# A helical minibinder against a DUF4936 domain-containing protein

The site on this target, a DUF4936 domain-containing protein from Oxalobacteraceae, posed a problem of mixed chemistry. Its helices presented alanines, leucines and a valine, whose side chains cannot form hydrogen bonds, alongside glutamines and basic residues that usually need water or a polar partner.

Target sequence: MDLYIYYRVRAQHANTLLGKLRALQLVLQAQHGVRPGLKRRPIEKDGLQTWMEIYEHLAPEAADHFLQALASAGAAAGIDTLIDGERHVERFEDVAVCA

Starting binder, 94 residues: SEELKQKQKRILKRVLELAQEQNMTDDEVIEAAVFAILKMMKEVPDGEIEKMFRDLIPYLVSAMRKMGFSEKLTERVRKKLAEVLEKKLEEIAQ

Computed backbone of the complex, before any changes:
């Protein structure tokens, strides 16, 4: 299962958020074995950027525990004050393909 | 417990391995080490926090040296974690 978490970031907070997310994602990878990613929309509007955290290779049964760990880690790292508005969480799984 | 301690050590070693693989800056390595310890500290009762740091700081320093991190960076990590412990113990005392 793969998780996509996206939110808005004010441009003035972007560099600080990036440093914290790199450290956070590295620790989460070490602890949970997920494959992290981080992307943003290429164009910002009105000083707001859209960022997307990506976490791949979760067992489906581990997703809720991981989301709780992510929320706790984000609060501890002070990330919640750097984002604008709510986090949006999307869950995706691999689509089965026929050989 | 001993299981928790070994898990914490494995996580810290993995953090260092990933930091090298991703060519993290010295500041990013320090932040990741501090963040890993802060996260672990939330899972440990306040009365056990000092013991946790006494166990994990020497392990982390030794692991950094064995993996070829510079002595300057290793000492910065050690010093930063000592500061984190001091601040936490002051909070507990209040």
């Amino acid at each position: 299962m793969d998780l996509y978490i996206y939110y808005r970031v004010r441009a003035q907070h972007a560099n600080t958020l990036l440093g914290k997310l790199r450290a956070l994602q590295l620790v989460l990878q070490a602890q949970h074995g997920v494959r992290p990613g981080l992307k943003r929309r290429p164009i910002e509007k009105d000083g707001l950027q859209t960022w997307m955290e990506i976490y791949e290779h979760l067992a489906p049964e581990a997703a809720d525990h991981f989301l709780q760990a992510l929320a706790s880690a984000g609060a501890a790292a002070g990330i919640d004050t750097l984002i604008d508005g709510e986090r949006h969480v999307e869950r995706f799984e691999d689509v089965a393909v026929c050989a | 417990s001993e299981e928790l301690k070994q898990k914490q050590k494995r996580i810290l070693k993995r953090v260092l391995e990933l930091a090298q693989e991703q060519n993290m800056t010295d500041d990013e390595v320090i932040e990741a080490a501090v963040f890993a310890i802060l996260k672990m500290m939330k899972e440990v009762p306040d009365g056990e926090i000092e013991k946790m740091f006494r166990d994990l700081i020497p392990y982390l320093v030794s692991a950094m040296r064995k993996m070829g991190f510079s002595e300057k960076l290793t000492e910065r990590v050690r010093k930063k974690l000592a500061e984190v412990l001091e601040k936490k113990l002051e909070e507990i005392a209040q």

All structures and binding effects described here were model predictions, and experiments might show something different.

At the start, the binder's first helix laid Ile11, Arg14, Val15 and Leu18 along the target from Leu26 to Gln31. Met24 contributed from the following loop, and the second helix supplied Glu28, Glu31, Ala32, Phe35, Ala36 and Lys39. Each step made replacements in the best binder so far, called the template, and was compared with it.

## Step 1: Val15Asp

The binder with Val15Asp was predicted to underperform the template. Valine on the first helix had rested against target Leu26 and Val27, whereas aspartate kept only Leu26. Placing a carboxylate among these aliphatic groups probably cost more than was recovered by new hydrogen bonds from binder Lys39 and Lys42 to target His32 and Ser72, respectively.

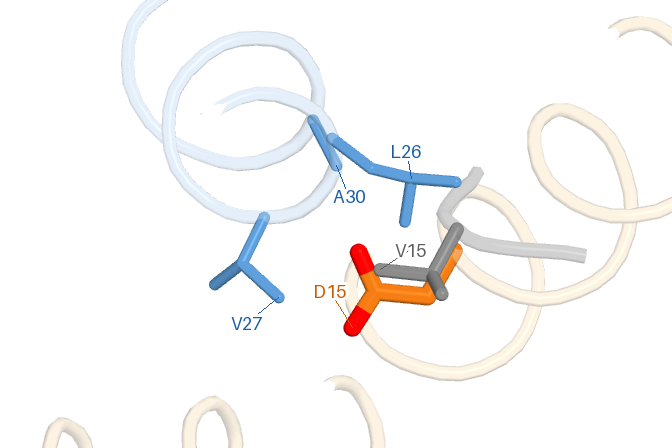
Val15Asp near target Leu26, Val27 and Ala30, with the old side chain gray, the new one orange and target residues blue. In every panel, a dashed line is a polar contact in that particular model; the text goes by what most predictions agree on, which may be fewer bonds.

## Step 2: Ala19Gly and Phe35Asp

Ala19Gly with Phe35Asp was judged likely to be highly detrimental to binding. Binder Ala19 had only grazed target Leu26, but Phe35 had covered target Leu24, Val27, Ala73 and Ala77. The variant could not be placed reliably on the target. A charge on that hydrophobic patch was the obvious suspect, although glycine could also have loosened the first helix.

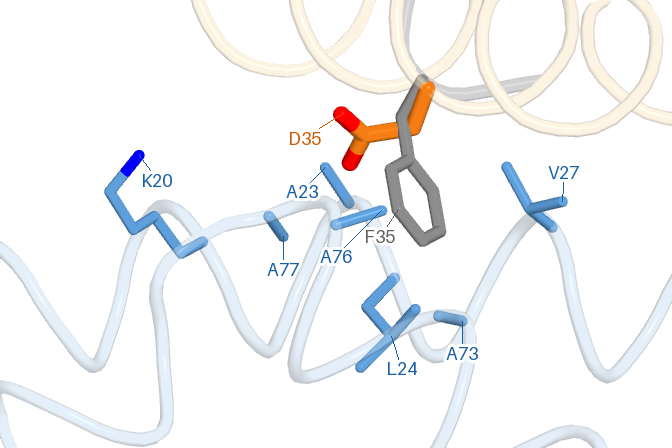
Phe35Asp with target residues including Leu24, Val27, Ala73 and Ala77.

## Step 3: Val15Gly and Ala19Met

The computed verdict on Val15Gly with Ala19Met was reduced binding. Glycine gave up the valine's packing and merely brushed target Leu26 and Ala30, while methionine settled against Leu26. Among other shifts, binder Phe35 gained target Ala23 but lost Val27 and Ala73. Extra bulk one turn along the helix apparently could not substitute for a side chain at position 15.

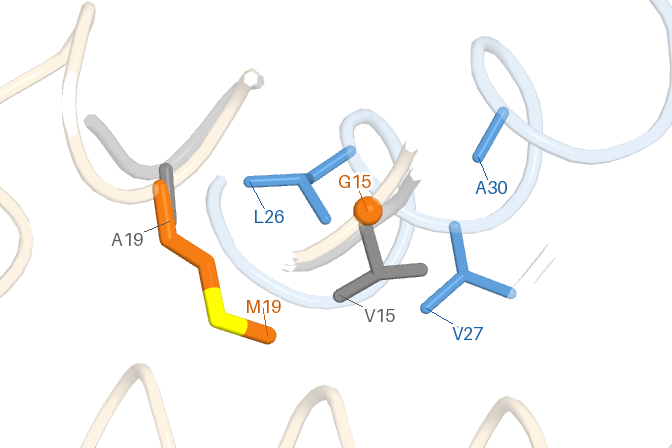
Val15Gly and Ala19Met beside target Leu26, Val27 and Ala30.

## Step 4: Leu18Val and Glu28Asp

For the binder carrying Leu18Val and Glu28Asp, predicted association was strongly disfavored relative to the template. Leucine had spanned target Leu26, Gln29 and Ala30, and glutamate had formed a salt bridge with target Arg22. Both replacements preserved the chemistry but shortened the side chain, suggesting that reach mattered. With no dependable model of the complex, neither could be singled out.

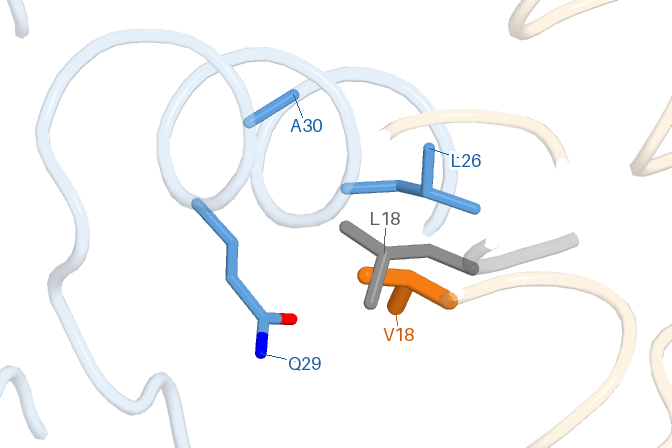
Leu18Val with target Leu26, Gln29 and Ala30.

## Step 5: Ala32Asn and Thr74Val

The binder with Ala32Asn and Thr74Val was predicted to fall far short of the template. Ala32, on the second helix, had sat directly against target Ala23, while Thr74, on the fourth, had no lasting target contact. No convincing binding arrangement emerged. The larger, polar asparagine may have disrupted a close approach between helices, though an effect of valine on the fold remained possible.

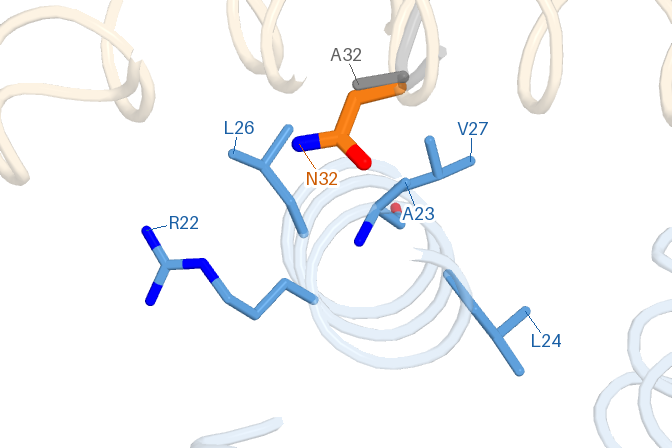
Ala32Asn, with the variant superimposed on the template's pose, near target Ala23, Leu26 and Val27.

## Step 6: Leu18Phe

Leu18Phe was expected to be detrimental to binding. The ring met the same target residues as leucine, Leu26, Gln29 and Ala30, and binder Arg14 gained a hydrogen bond to the backbone of target Ala30. The contacts thus did not explain the loss; perhaps a flat ring fitted less comfortably than a branched chain. The starting design remained the template.

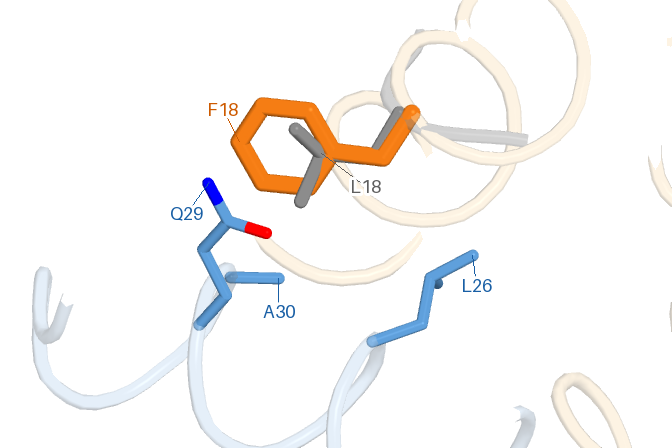
Leu18Phe beside target Leu26, Gln29 and Ala30.

## Step 7: Phe35Leu

The modelled verdict on Phe35Leu was greatly improved binding. From the second helix, leucine retained the ring's contacts with target Leu24, Val27, Ala73 and Ala77 and added Ala76, while binder Lys39 came to rest on target Val27. A smaller, still hydrophobic side chain probably nestled better between these two helical stretches of the target. The replacement was made alone, so it earned the credit, and it entered the template.

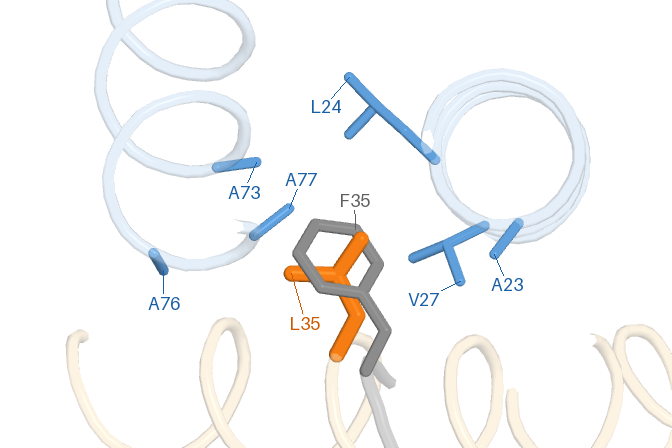
Phe35Leu among target Leu24, Val27, Ala73, Ala76 and Ala77.

## Step 8: Gln22Tyr and Ala32Trp

With Gln22Tyr and Ala32Trp, computed association was heavily disfavored. Binder Gln22, at the end of the first helix, had made a backbone hydrogen bond with target Arg22, and binder Ala32 had faced target Ala23. The variant's position on the target was left uncertain. Tryptophan seemed too large for the alanine's place, but tyrosine may have contributed too.

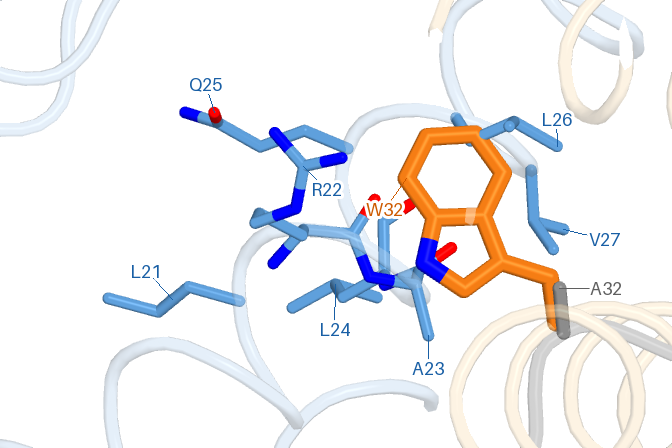
Ala32Trp, with the variant overlaid on the template's pose, beside target residues Leu21 through Val27.

## Step 9: Gln22Ala and Glu43Gln

The binder with Gln22Ala and Glu43Gln was predicted to underperform the template by a wide margin. Position 22 lost its backbone hydrogen bond with target Arg22 and instead lightly touched target Gln31, well along the helix, suggesting that the binder had shifted. Position 43 had no persistent contact before or after. Since alanine keeps the same backbone groups, the cause was unclear.

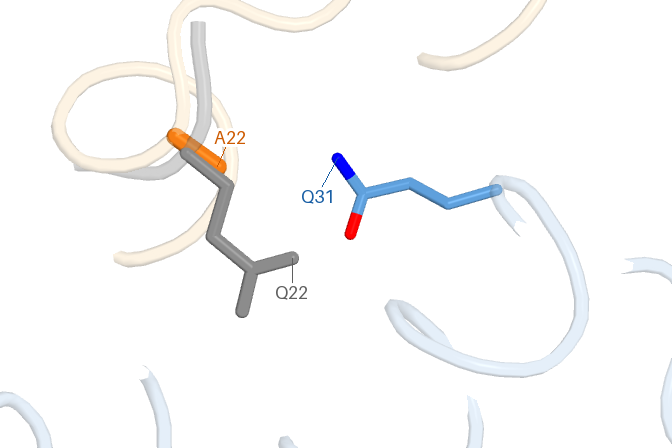
Gln22Ala near target Gln31, with the old binder superimposed on the new pose.

## Step 10: Ala19Tyr

Ala19Tyr was predicted to be very damaging to binding. Both side chains only skimmed target Leu26 from the first helix, so the contacts gave no explanation. The ring gained no real packing on the target and might have disturbed the binder's own helices.

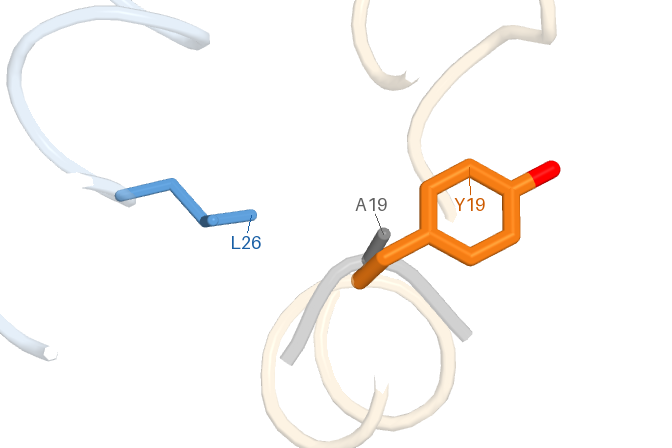
Ala19Tyr next to target Leu26.

## Step 11: Val15Ile and Glu31Leu

The predicted verdict on Val15Ile with Glu31Leu was improved binding. Isoleucine kept target Leu26 and Val27 and, with its extra carbon, reached Ala30. Leucine surrendered the glutamate's salt bridge to target Lys20 but packed against that residue and kept Ala23, while binder Lys39 withdrew from target Val27 and Ala73.

Lysine has a long hydrocarbon stem, and covering it can be worth more than a solvent-exposed ion pair. Either replacement could have produced the gain, and both were carried forward.

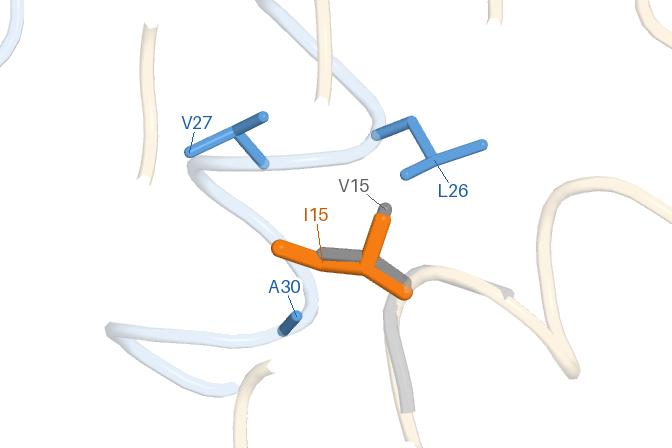
Val15Ile with target Leu26, Val27 and Ala30.

## Step 12: Asn23Glu and Glu28Lys

For the binder carrying Asn23Glu and Glu28Lys, modelled association was far less favorable than for the template. Glu28 had lain against target Gly19 and Arg22 and paired with the arginine's charge; lysine made only glancing contact with target Gly19 and Ala23. Binder loop residue 23 lost its slight touch on Arg22, and binder Lys39 lost a hydrogen bond to target His32. Exchanging attraction for repulsion beside the arginine was a plausible cause, though it was not tested alone.

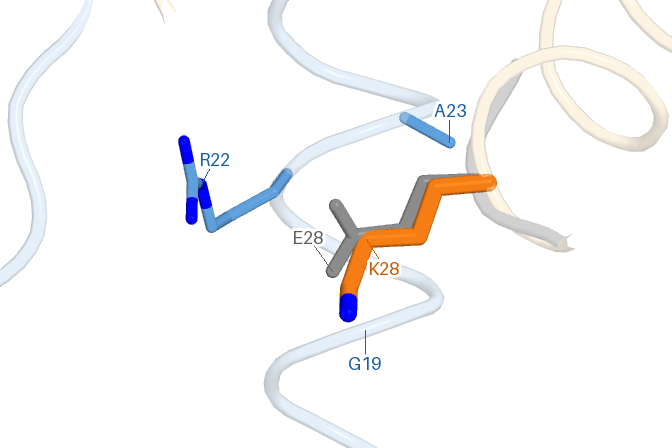
Glu28Lys near target Gly19, Arg22 and Ala23.

## Step 13: Ile11Ser and Ala32Ile

The binder with Ile11Ser and Ala32Ile was computed to bind much more weakly than the template. Serine abandoned the packing on target Gln31. Ile32 reached target Leu26 and Val27 as well as Ala23, yet binder Arg14, Ile15 and Lys39 lost contacts with target Ala30, Val27 and His32, respectively. Bulk at position 32 may have propped the helices apart just as serine removed a support.

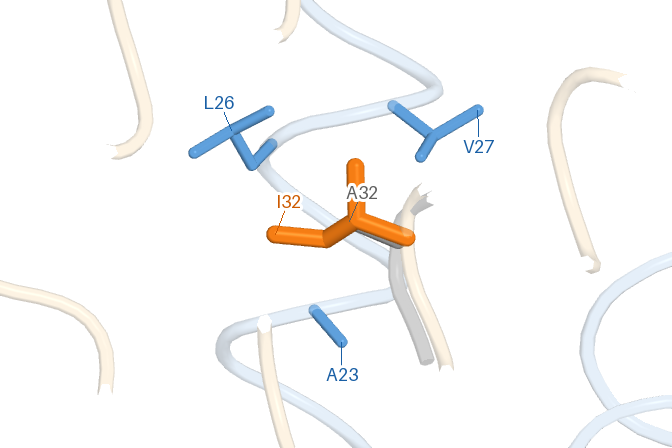
Ala32Ile beside target Ala23, Leu26 and Val27.

## Step 14: Leu18Tyr and Leu31Met

Leu18Tyr with Leu31Met was expected to be strongly detrimental. Tyrosine added target Ala30 to the Leu26 and Gln29 that leucine touched in this template, while methionine kept target Ala23 but lost Lys20. As with Leu18Phe, binder Arg14 gained a hydrogen bond to the target backbone without any overall benefit. That hinted again at a poor fit for rings at position 18, although uncovering the lysine could also have mattered.

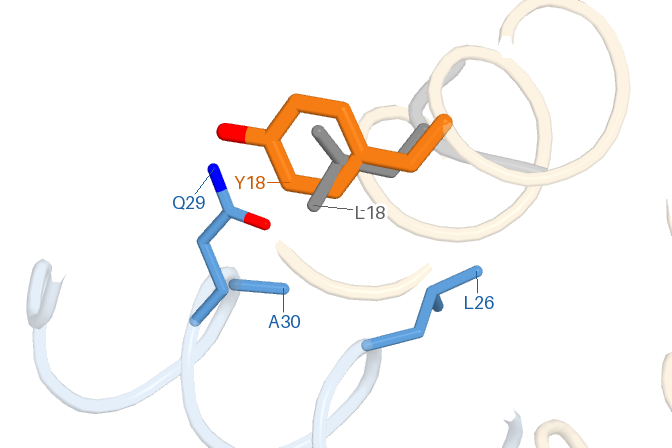
Leu18Tyr with target Leu26, Gln29 and Ala30.

## Step 15: Met24Ala and Lys39Ser

The computed verdict on Met24Ala with Lys39Ser was stronger binding. The loop methionine had packed against target Arg22, Ala23 and Leu26, whereas alanine scarcely reached Arg22 and Leu26. Lysine had leaned on target Gln31 and hydrogen-bonded to His32; serine bonded directly to Gln31. Binder Ile15 and Leu18 also let go of target Leu26.

With so much packing lost, the contacts did not readily explain the gain. A short hydroxyl side chain may have been cheaper to immobilize than lysine, or alanine may have eased the loop. Both replacements joined the template.

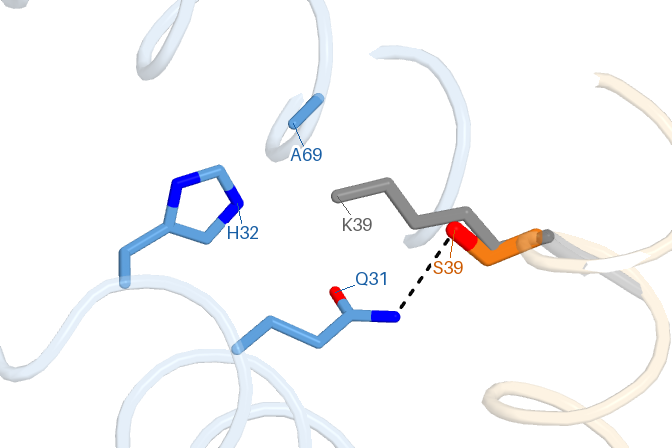
Lys39Ser near target Gln31, His32 and Ala69.

## Step 16: Arg14Lys

For the binder carrying Arg14Lys, predicted association was on par with the template. Both residues lay against target Ala30 from the first helix, and either long, basic side chain seemed adequate. The template kept arginine.

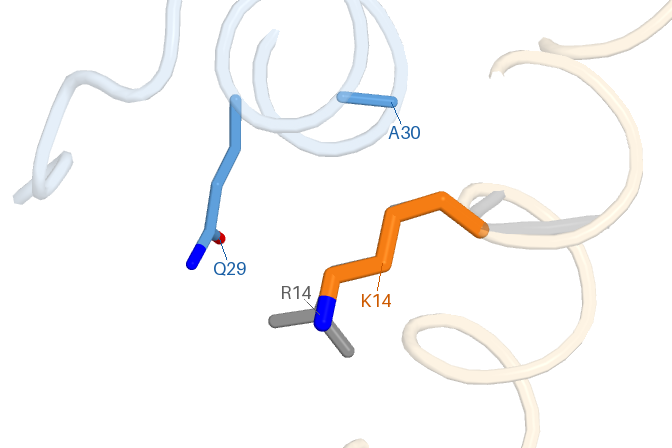
Arg14Lys beside target Gln29 and Ala30.

## Step 17: Val61Ala

The binder with Val61Ala was predicted to match the template. Neither residue at this third-helix position made sustained contact with the target, which probably explained the tolerance. Valine was retained.

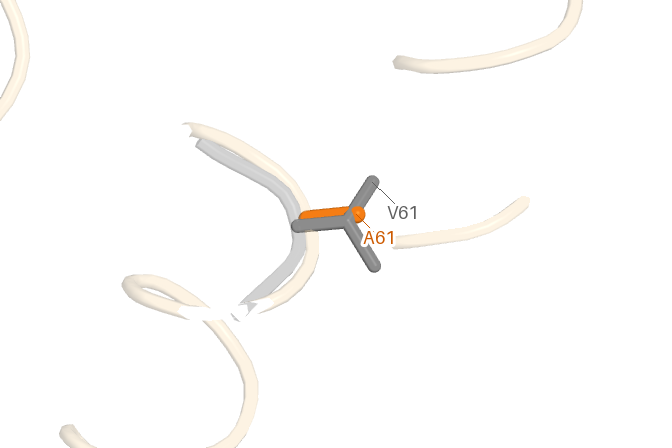
Val61Ala, with no target residue close enough to be drawn.

## Step 18: Asp55Gly and Arg76Glu

Asp55Gly with Arg76Glu was expected to be neutral for binding. These positions, on the binder's third and fourth helices, had no stable target contact in either form. Binder Ile11 picked up target Ala30 without evident benefit, and the pair was not adopted.

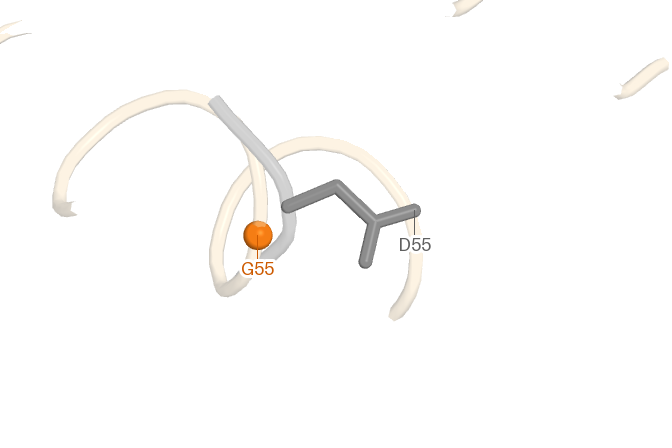
Asp55Gly, with no target residue within drawing distance.

## What the predictions favored

The best design was the template from step 15, carrying Val15Ile, Met24Ala, Glu31Leu, Phe35Leu and Lys39Ser. It was predicted to bind far better than the start, and its interface was modelled with confidence.

Final sequence: SEELKQKQKRILKRILELAQEQNATDDEVILAAVLAILSMMKEVPDGEIEKMFRDLIPYLVSAMRKMGFSEKLTERVRKKLAEVLEKKLEEIAQ

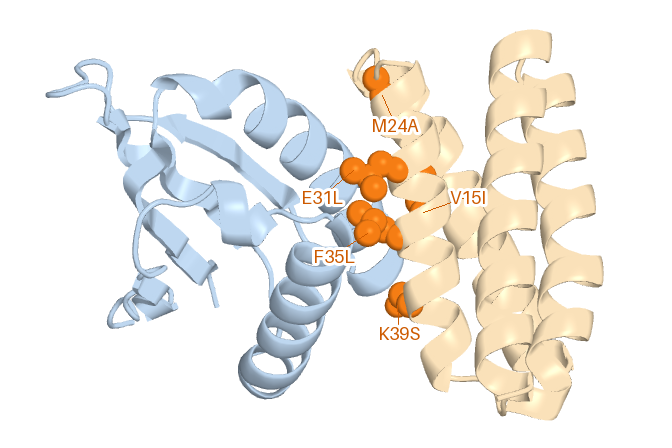
The whole final complex, with the target pale blue, the binder pale orange and side chains that differ from the start as orange spheres.

The predictions favored an aliphatic binding face of moderate bulk. The clearest evidence was for binder Leu35, which finished against target Leu24, Ala76 and Ala77. Binder Ile15 covered target Val27 and Ala30, binder Leu18 met target Gln29 and Ala30, and binder Leu31 lay on target Lys20 and Ala23. A small alanine was preferred at binder position 32, facing target Ala23 and Leu26, although every larger residue there came with a second replacement.

Around that face, the favored design held target Arg22 through a salt bridge from binder Glu28 and backbone hydrogen bonds involving binder Gln22 and Asn23. At the other end, target Gln31 received packing from binder Ile11 and a hydrogen bond from Ser39, while binder Lys42 bonded to target Ser72.

The predictions argued against aspartate at binder positions 15 and 35, glycine at 15, aromatic rings at 18, 19 and 35, added bulk at 32, and a shortened or positive side chain at 28. Several of these warnings rested on paired replacements. Across the series, a closer fit appeared to matter more than simply touching more of the target.